# Trials on a minibinder for a TonB C-terminal domain-containing protein

The target is a TonB C-terminal domain-containing protein from *Dokdonia*.

Target sequence: MRYLLLSLVCACTFFSQSAHGQTKKDISFTIVDTPPRYPGCKGANSNFLKECFRNKVESLIANNFNFKQFEALLPKGNHRVFVQLRILEDGTYDQLSARTPYKSVEKETLNVLSKLPRFEGAMHNDKPRNALFATAFTVVVNEGITATEDDKN

Starting binder: MKEKLKEEMRSFLSGDERPSADGIVHYLLSLVKEASNGDKEKGFKIIEDILKELLEEFEEKGKKEQVEEAKELLEILKAIRKMSKRFKI

Predicted complex (target, then binder):
């Protein structure tokens, strides 16, 4: 399932990467030859390194995101958070963004992701490239409350 | 519930920074999984219907950027749905 869907993502994003070798366009994390390296991810296998990177980001969130506070802030249920950043050739990043229905979740998400380390940059066709990385995670609220209108995006 | 998912998706489509295609796939799969309740085709149908409703809403309000993003999500959702049927996943 996961790998078939990653193949679909590769097909869909390929059109946006139409210029070959002529420009320094941002490339999708999914289709890049060698993804950015998260510290601690070893080896040279591209697919393994991509999964390792995602796992490390998920672990950073799991270890640093204060999920419990949202029992007092959000309604019961699953609250998806979409995350995107651009990883530069030198392993730094910019354009960090989070999409979520709640300002409190957005604030907490950006705060947690500000703790991301410096990466090693991506390579495509043996050249350094900027890579666009995106992922999603869920804040699960078991009891919850009624959220205020001020917190809603 | 469909209305909860629709409100979440309306908020998503009103965000800044255009999402990448691989991010859209991850997002849509999470939505379909929640909407499916054990029936994947039902989940795809629900999310597709929501996107069509939001697309119409954004068109009526003249929100051009949200229209283009909603169209992209719908195209990617349809592609995922076709792949899911072909491979029985």
């Amino acid at each position: 399932m996961r790998y078939l869907l990653l193949s679909l993502v590769c097909a869909c994003t390929f059109f946006s990467q139409s210029a070959h070798g002529q420009t320094k366009k941002d490339i999708s994390f999914t289709i890049v030859d060698t993804p950015p390296r998260y510290p601690g991810c070893k080896g040279a296998n591209s697919n393994f390194l991509k999964e390792c990177f995602r796992n490390k980001v998920e672990s950073l969130i799991a270890n640093n995101f204060n999920f419990k506070q949202f029992e007092a802030l959000l309604p019961k249920g699953n609250h998806r958070v979409f995350v995107q950043l651009r990883i530069l050739e030198d392993g730094t990043y910019d354009q960090l963004s989070a999409r979520t229905p709640y300002k409190s979740v957005e604030k907490e998400t950006l705060n947690v992701l500000s703790k991301l380390p410096r990466f090693e940059g991506a390579m495509h066709n043996d050249k350094p490239r900027n890579a666009l990385f995106a992922t999603a995670f869920t804040v699960v609220v078991n009891e919850g409350i009624t959220a205020t209108e001020d917190d809603k995006n | 519930m469909k209305e909860k998912l629709k409100e979440e998706m309306r908020s998503f489509l009103s965000g800044d920074e255009r999402p990448s295609a691989d991010g859209i796939v991850h997002y849509l799969l999470s939505l379909v999984k929640e909407a499916s309740n054990g029936d994947k085709e039902k989940g795809f149908k629900i999310i597709e219907d929501i996107l069509k409703e939001l697309l119409e809403e954004f068109e009526e309000k003249g929100k051009k950027e949200q229209v283009e993003e909603a169209k992209e999500l719908l195209e990617i959702l349809k592609a995922i749905r076709k792949m899911s049927k072909r491979f029985k996943i």

Every structure and binding effect here is a computer prediction, not a measurement.

## Trial 1

Binder Met9, in the first helix, makes no lasting contact with the target. What does changing methionine 9 to leucine do?

The replacement is predicted to improve binding and enters the parent sequence. Leu9 makes no lasting contact either, but its neighbors Glu7, Glu8 and Ser11 gain contacts with target Pro101, the Arg80 backbone and Thr100, respectively. Two contacts with target Arg99 are lost. Leucine may act indirectly, adjusting how the helix sits.

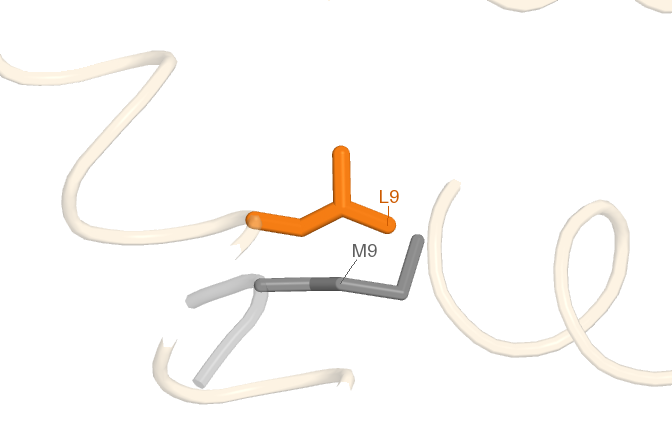
Methionine 9 to leucine, with the old side chain gray and the new one orange; target residues, blue in these close-ups, are too distant to appear. Each close-up shows one of several predicted models, with close polar atoms joined by dashes; the description keeps to bonds found in a majority of the models.

## Trial 2

Binder Glu8 forms a salt bridge with target Arg80, hydrogen-bonds to its backbone, and rests against it and Pro101. How does glutamate 8 to lysine fare?

The modelled interaction gets much weaker, and the binder cannot be placed reliably. Reversing the charge probably turns attraction to Arg80 into repulsion.

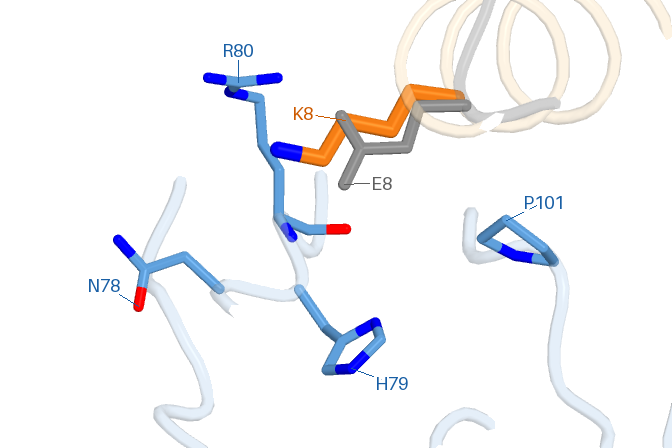
Glutamate 8 to lysine, overlaid on the parent's pose, near target Arg80 and Pro101.

## Trial 3

Binder Gly23, in the second helix, only grazes target Phe82 and Ala134. What follows from glycine 23 to tryptophan?

This is predicted to impair binding severely, leaving the pose uncertain. The helix probably lies too close to the target's strands to admit so large a side chain.

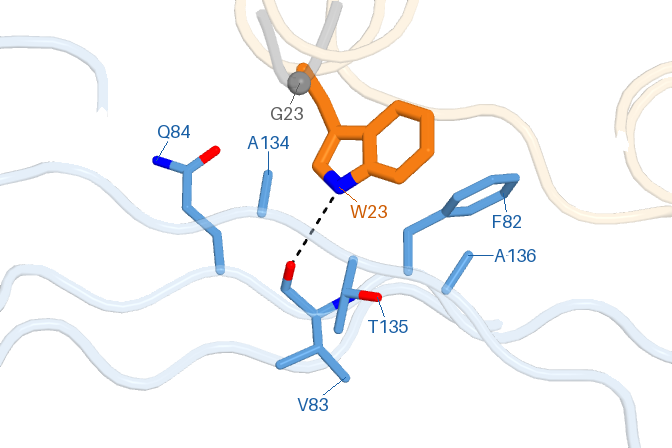
Glycine 23 to tryptophan, near target Phe82 and Ala134.

## Trial 4

Binder Glu34, in the second helix, also forms a salt bridge with target Arg80. What is the effect of glutamate 34 to tyrosine?

The variant underperforms badly in silico, with no dependable pose. Aromatic rings can stack against arginine, but that apparently cannot substitute for the negative charge here.

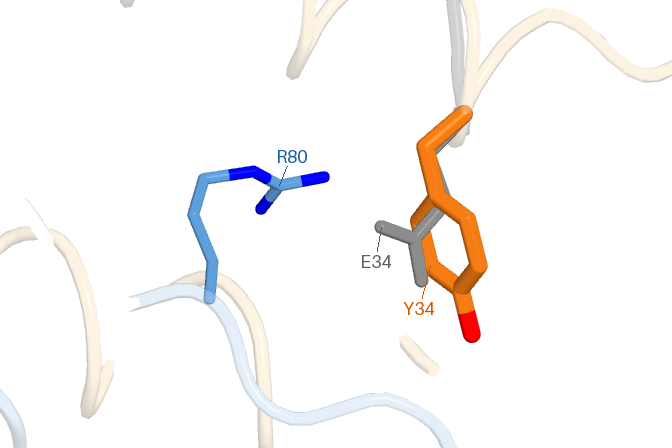
Glutamate 34 to tyrosine, overlaid on the parent's pose, beside target Arg80.

## Trial 5

Binder Glu8 pairs with target Arg80, while binder Ser11 lies against target Thr100 and Pro101. What happens with glutamate 8 to aspartate plus serine 11 to threonine?

Together they are computed to be highly unfavorable, and no trustworthy complex emerges. Aspartate keeps the charge but may lack the reach, while branched threonine may crowd the target loop. Either could be responsible.

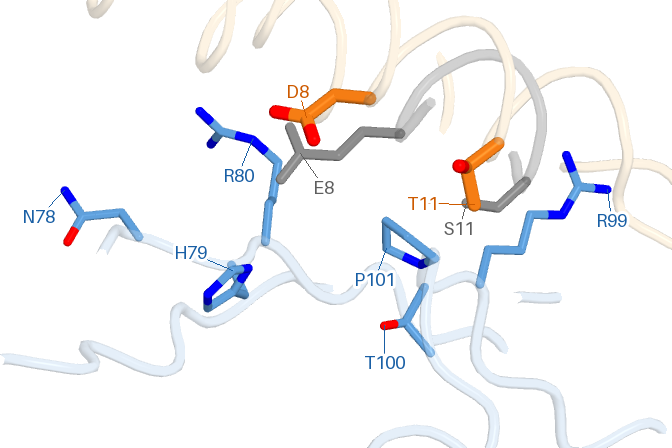
Glutamate 8 to aspartate and serine 11 to threonine, near target Arg80, Thr100 and Pro101.

## Trial 6

Binder Leu5, in the first helix, just brushes target Arg80. How does leucine 5 to phenylalanine compare with the parent sequence?

It outperforms the parent in silico and is carried forward. Phe5 touches Arg80 just as lightly, and binder Pro19 loses its contact with target Arg99. The contacts do not explain the gain.

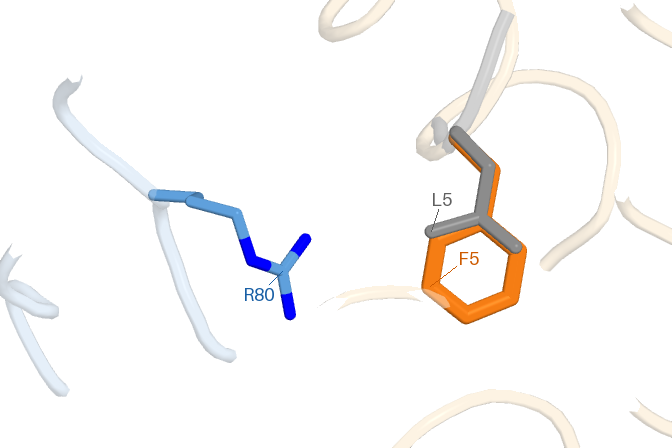
Leucine 5 to phenylalanine, near target Arg80.

## Trial 7

Binder Arg18, in the loop between the first two helices, hydrogen-bonds to target Gln84 through its backbone. What does arginine 18 to glycine do?

It is predicted to weaken binding sharply, and the binder's placement becomes doubtful. Glycine could make the same backbone bond, so the likelier cause is a loop too flexible to hold its shape.

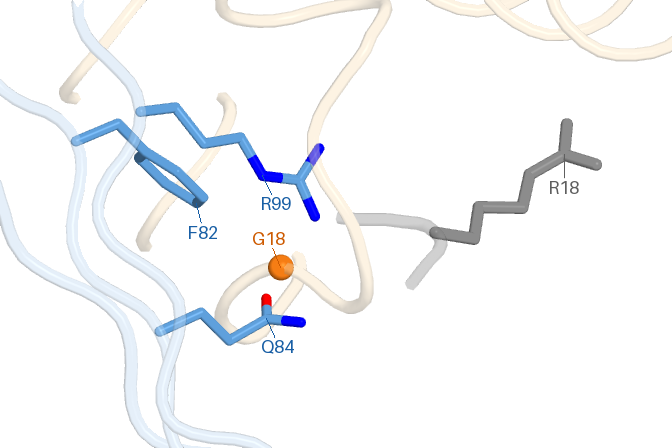
Arginine 18 to glycine, overlaid on the parent's pose, near target Phe82, Gln84 and Arg99.

## Trial 8

Binder Phe12 rests on target Phe82 and makes a backbone hydrogen bond to target Arg99. Binder His26, in the second helix, has no persistent target contact. What comes of phenylalanine 12 to leucine with histidine 26 to lysine?

The modelled interaction gets stronger, and both replacements join the parent sequence. Leu12 keeps the old contacts. Lys26 forms a salt bridge with target Glu58, hydrogen-bonds to Thr135 and lies against Ala136.

Binder Tyr27 gains contacts with target Val81 and Ala136, binder Asp22 trades packing against target Thr30 for a bond to its backbone, and binder Ser30 loses a backbone bond to target Arg80. Lysine's reach and positive charge plausibly help, though neither replacement is tested alone.

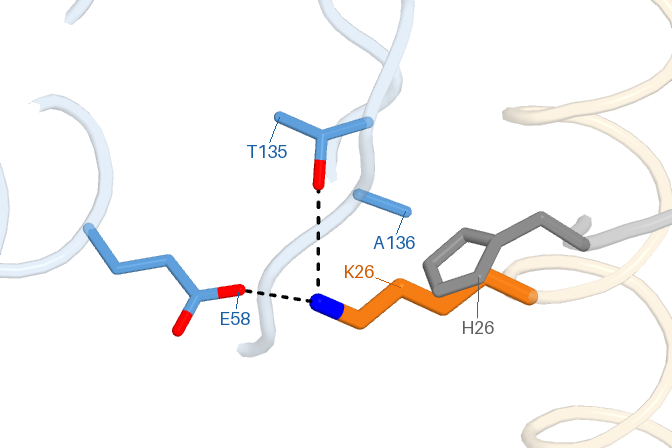
Histidine 26 to lysine, with target Glu58, Thr135 and Ala136.

## Trial 9

Binder Lys4 hydrogen-bonds to the backbone of target Asn78 and sits near the similarly charged Arg80. Binder Gly15, in the loop, skims target Arg99. How do lysine 4 to glycine and glycine 15 to threonine fare together?

Binding is predicted to weaken greatly, with no reliable pose. Gly4 would lose the side-chain bond and could loosen the helix, while Thr15 may not suit a turn shaped around glycine. Their effects cannot be separated.

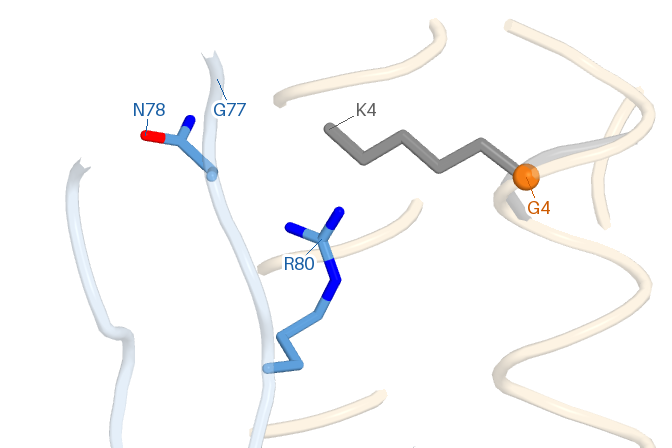
Lysine 4 to glycine, overlaid on the parent's pose, near target Asn78 and Arg80.

## Trial 10

Binder Glu34 still pairs with target Arg80. What results from glutamate 34 to leucine?

The replacement is computed to be strongly unfavorable, and the complex is poorly defined. Leucine suits a helix but offers arginine neither charge nor hydrogen bonds, which probably accounts for the loss.

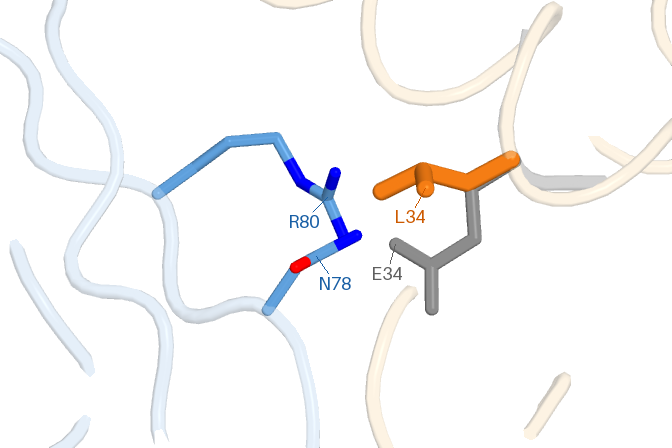
Glutamate 34 to leucine, overlaid on the parent's pose, near target Asn78 and Arg80.

## Trial 11

At the same salt bridge with target Arg80, what does the binder replacement glutamate 34 to histidine do?

The modelled interaction again gets far weaker, without a credible pose. Histidine can form hydrogen bonds but is mostly neutral, so polarity alone seems insufficient.

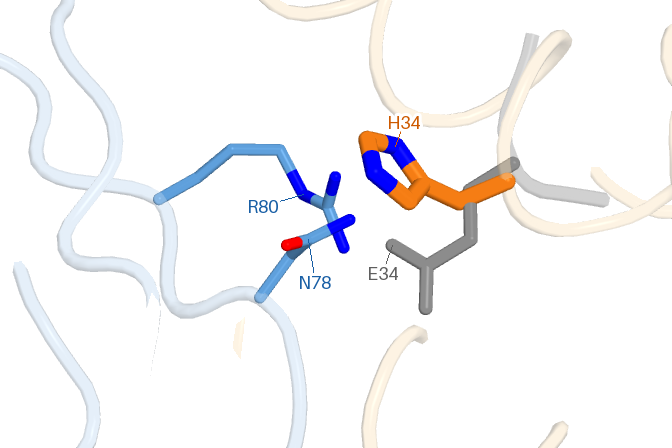
Glutamate 34 to histidine, overlaid on the parent's pose, near target Asn78 and Arg80.

## Trial 12

Binder Gly15 lightly touches target Arg99, and binder Leu31 lies against target Arg80. What is the effect of glycine 15 to glutamine plus leucine 31 to phenylalanine?

The pair is predicted to impair binding heavily, and the arrangement is uncertain. Glutamine may strain the loop, or phenylalanine may crowd Arg80. Both variants that replace Gly15 fare poorly, but each carries a second change, so glycine's importance remains unproven.

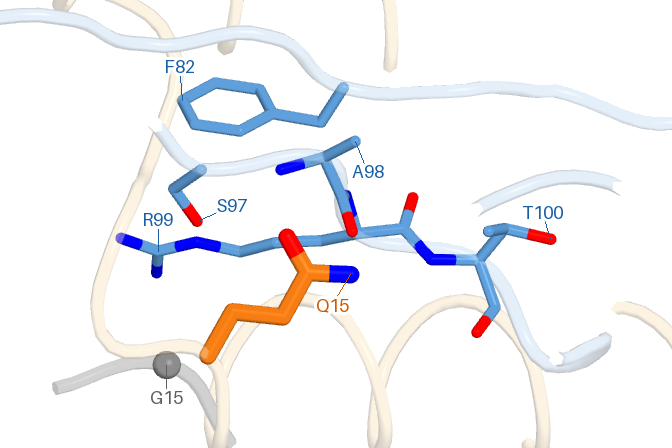
Glycine 15 to glutamine, overlaid on the parent's pose, near target Phe82, Arg99 and Thr100.

## Trial 13

Binder Lys4 bonds to the target's Asn78 backbone near Arg80, and binder Ser11 rests on target Thr100 and Pro101. What follows from lysine 4 to glutamate with serine 11 to lysine?

In silico, this variant underperforms by a wide margin and cannot be positioned with confidence. Glu4 would remove a like charge near Arg80, but it cannot donate lysine's hydrogen bond. Lys11 may also be too bulky for the target loop. Neither can be singled out.

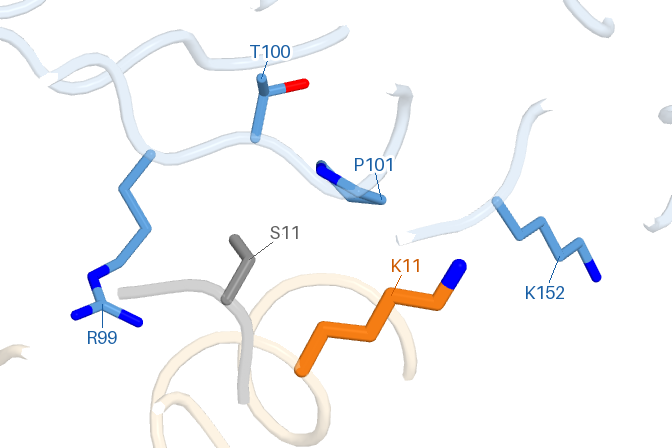
Serine 11 to lysine, near target Arg99, Thr100 and Pro101.

## Trial 14

Binder Ser20, in the loop, hydrogen-bonds through its backbone to target Gln84. How does serine 20 to alanine fare?

Predicted binding is essentially unchanged, and the parent sequence keeps serine. Ala20 preserves the backbone bond, which suggests the hydroxyl is dispensable. Binder Asp22 loses hydrogen bonds to target Ser28 and the Thr30 backbone at little apparent cost.

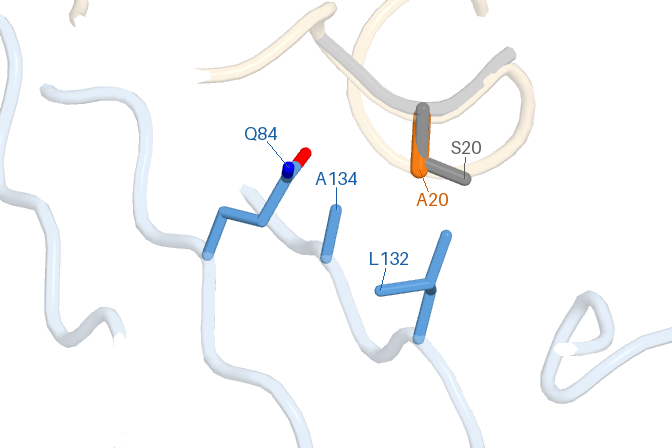
Serine 20 to alanine, near target Gln84, Leu132 and Ala134.

## Trial 15

Binder Glu34 forms its salt bridge with target Arg80. What happens with glutamate 34 to glutamine?

This is predicted to weaken binding drastically, leaving no convincing pose. Glutamine has nearly glutamate's shape without its charge. Together with the tyrosine, leucine and histidine results, this points to negative charge as the important feature.

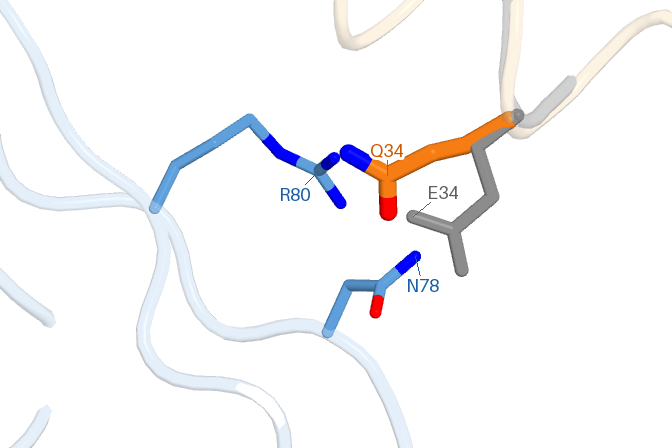
Glutamate 34 to glutamine, overlaid on the parent's pose, near target Asn78 and Arg80.

## The best design and what the predictions favor

The best design comes from trial 8 and carries Phe5, Leu9, Leu12 and Lys26. It far outperforms the starting binder in silico, and its interface is modelled with confidence.

Final binder: MKEKFKEELRSLLSGDERPSADGIVKYLLSLVKEASNGDKEKGFKIIEDILKELLEEFEEKGKKEQVEEAKELLEILKAIRKMSKRFKI

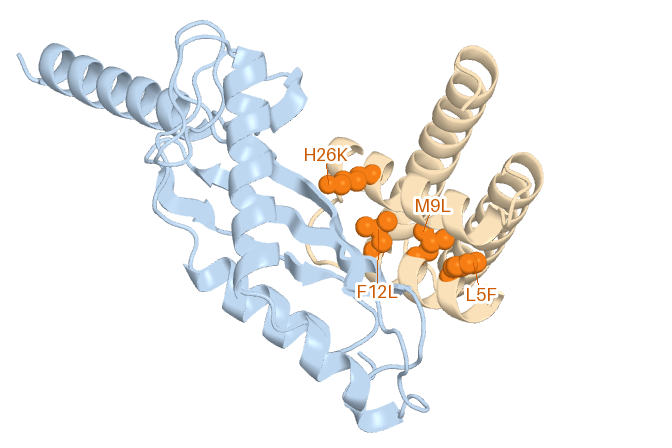
The final complex, with the target pale blue, the binder pale orange and the changed side chains as orange spheres.

Above all, the predictions favor surrounding target Arg80 with glutamates at binder positions 8 and 34, while binder Tyr27, Ser30 and Leu31 pack against it. Target Phe82 takes hydrophobic contacts from binder Leu12, Pro19 and Tyr27. Binder Lys26 supplies a long, positive side chain for target Glu58, and backbone bonds from positions 12, 17, 18 and 20 hold target Arg99 and Gln84. Phe5 and Leu9 are favored despite little direct contact.

The predictions disfavor a positive charge at binder position 8, a neutral residue at 34, great bulk at 23 and glycine at 18. Lys4, Ser11, Gly15 and Leu31 are safest retained, although the evidence for each comes only from paired replacements.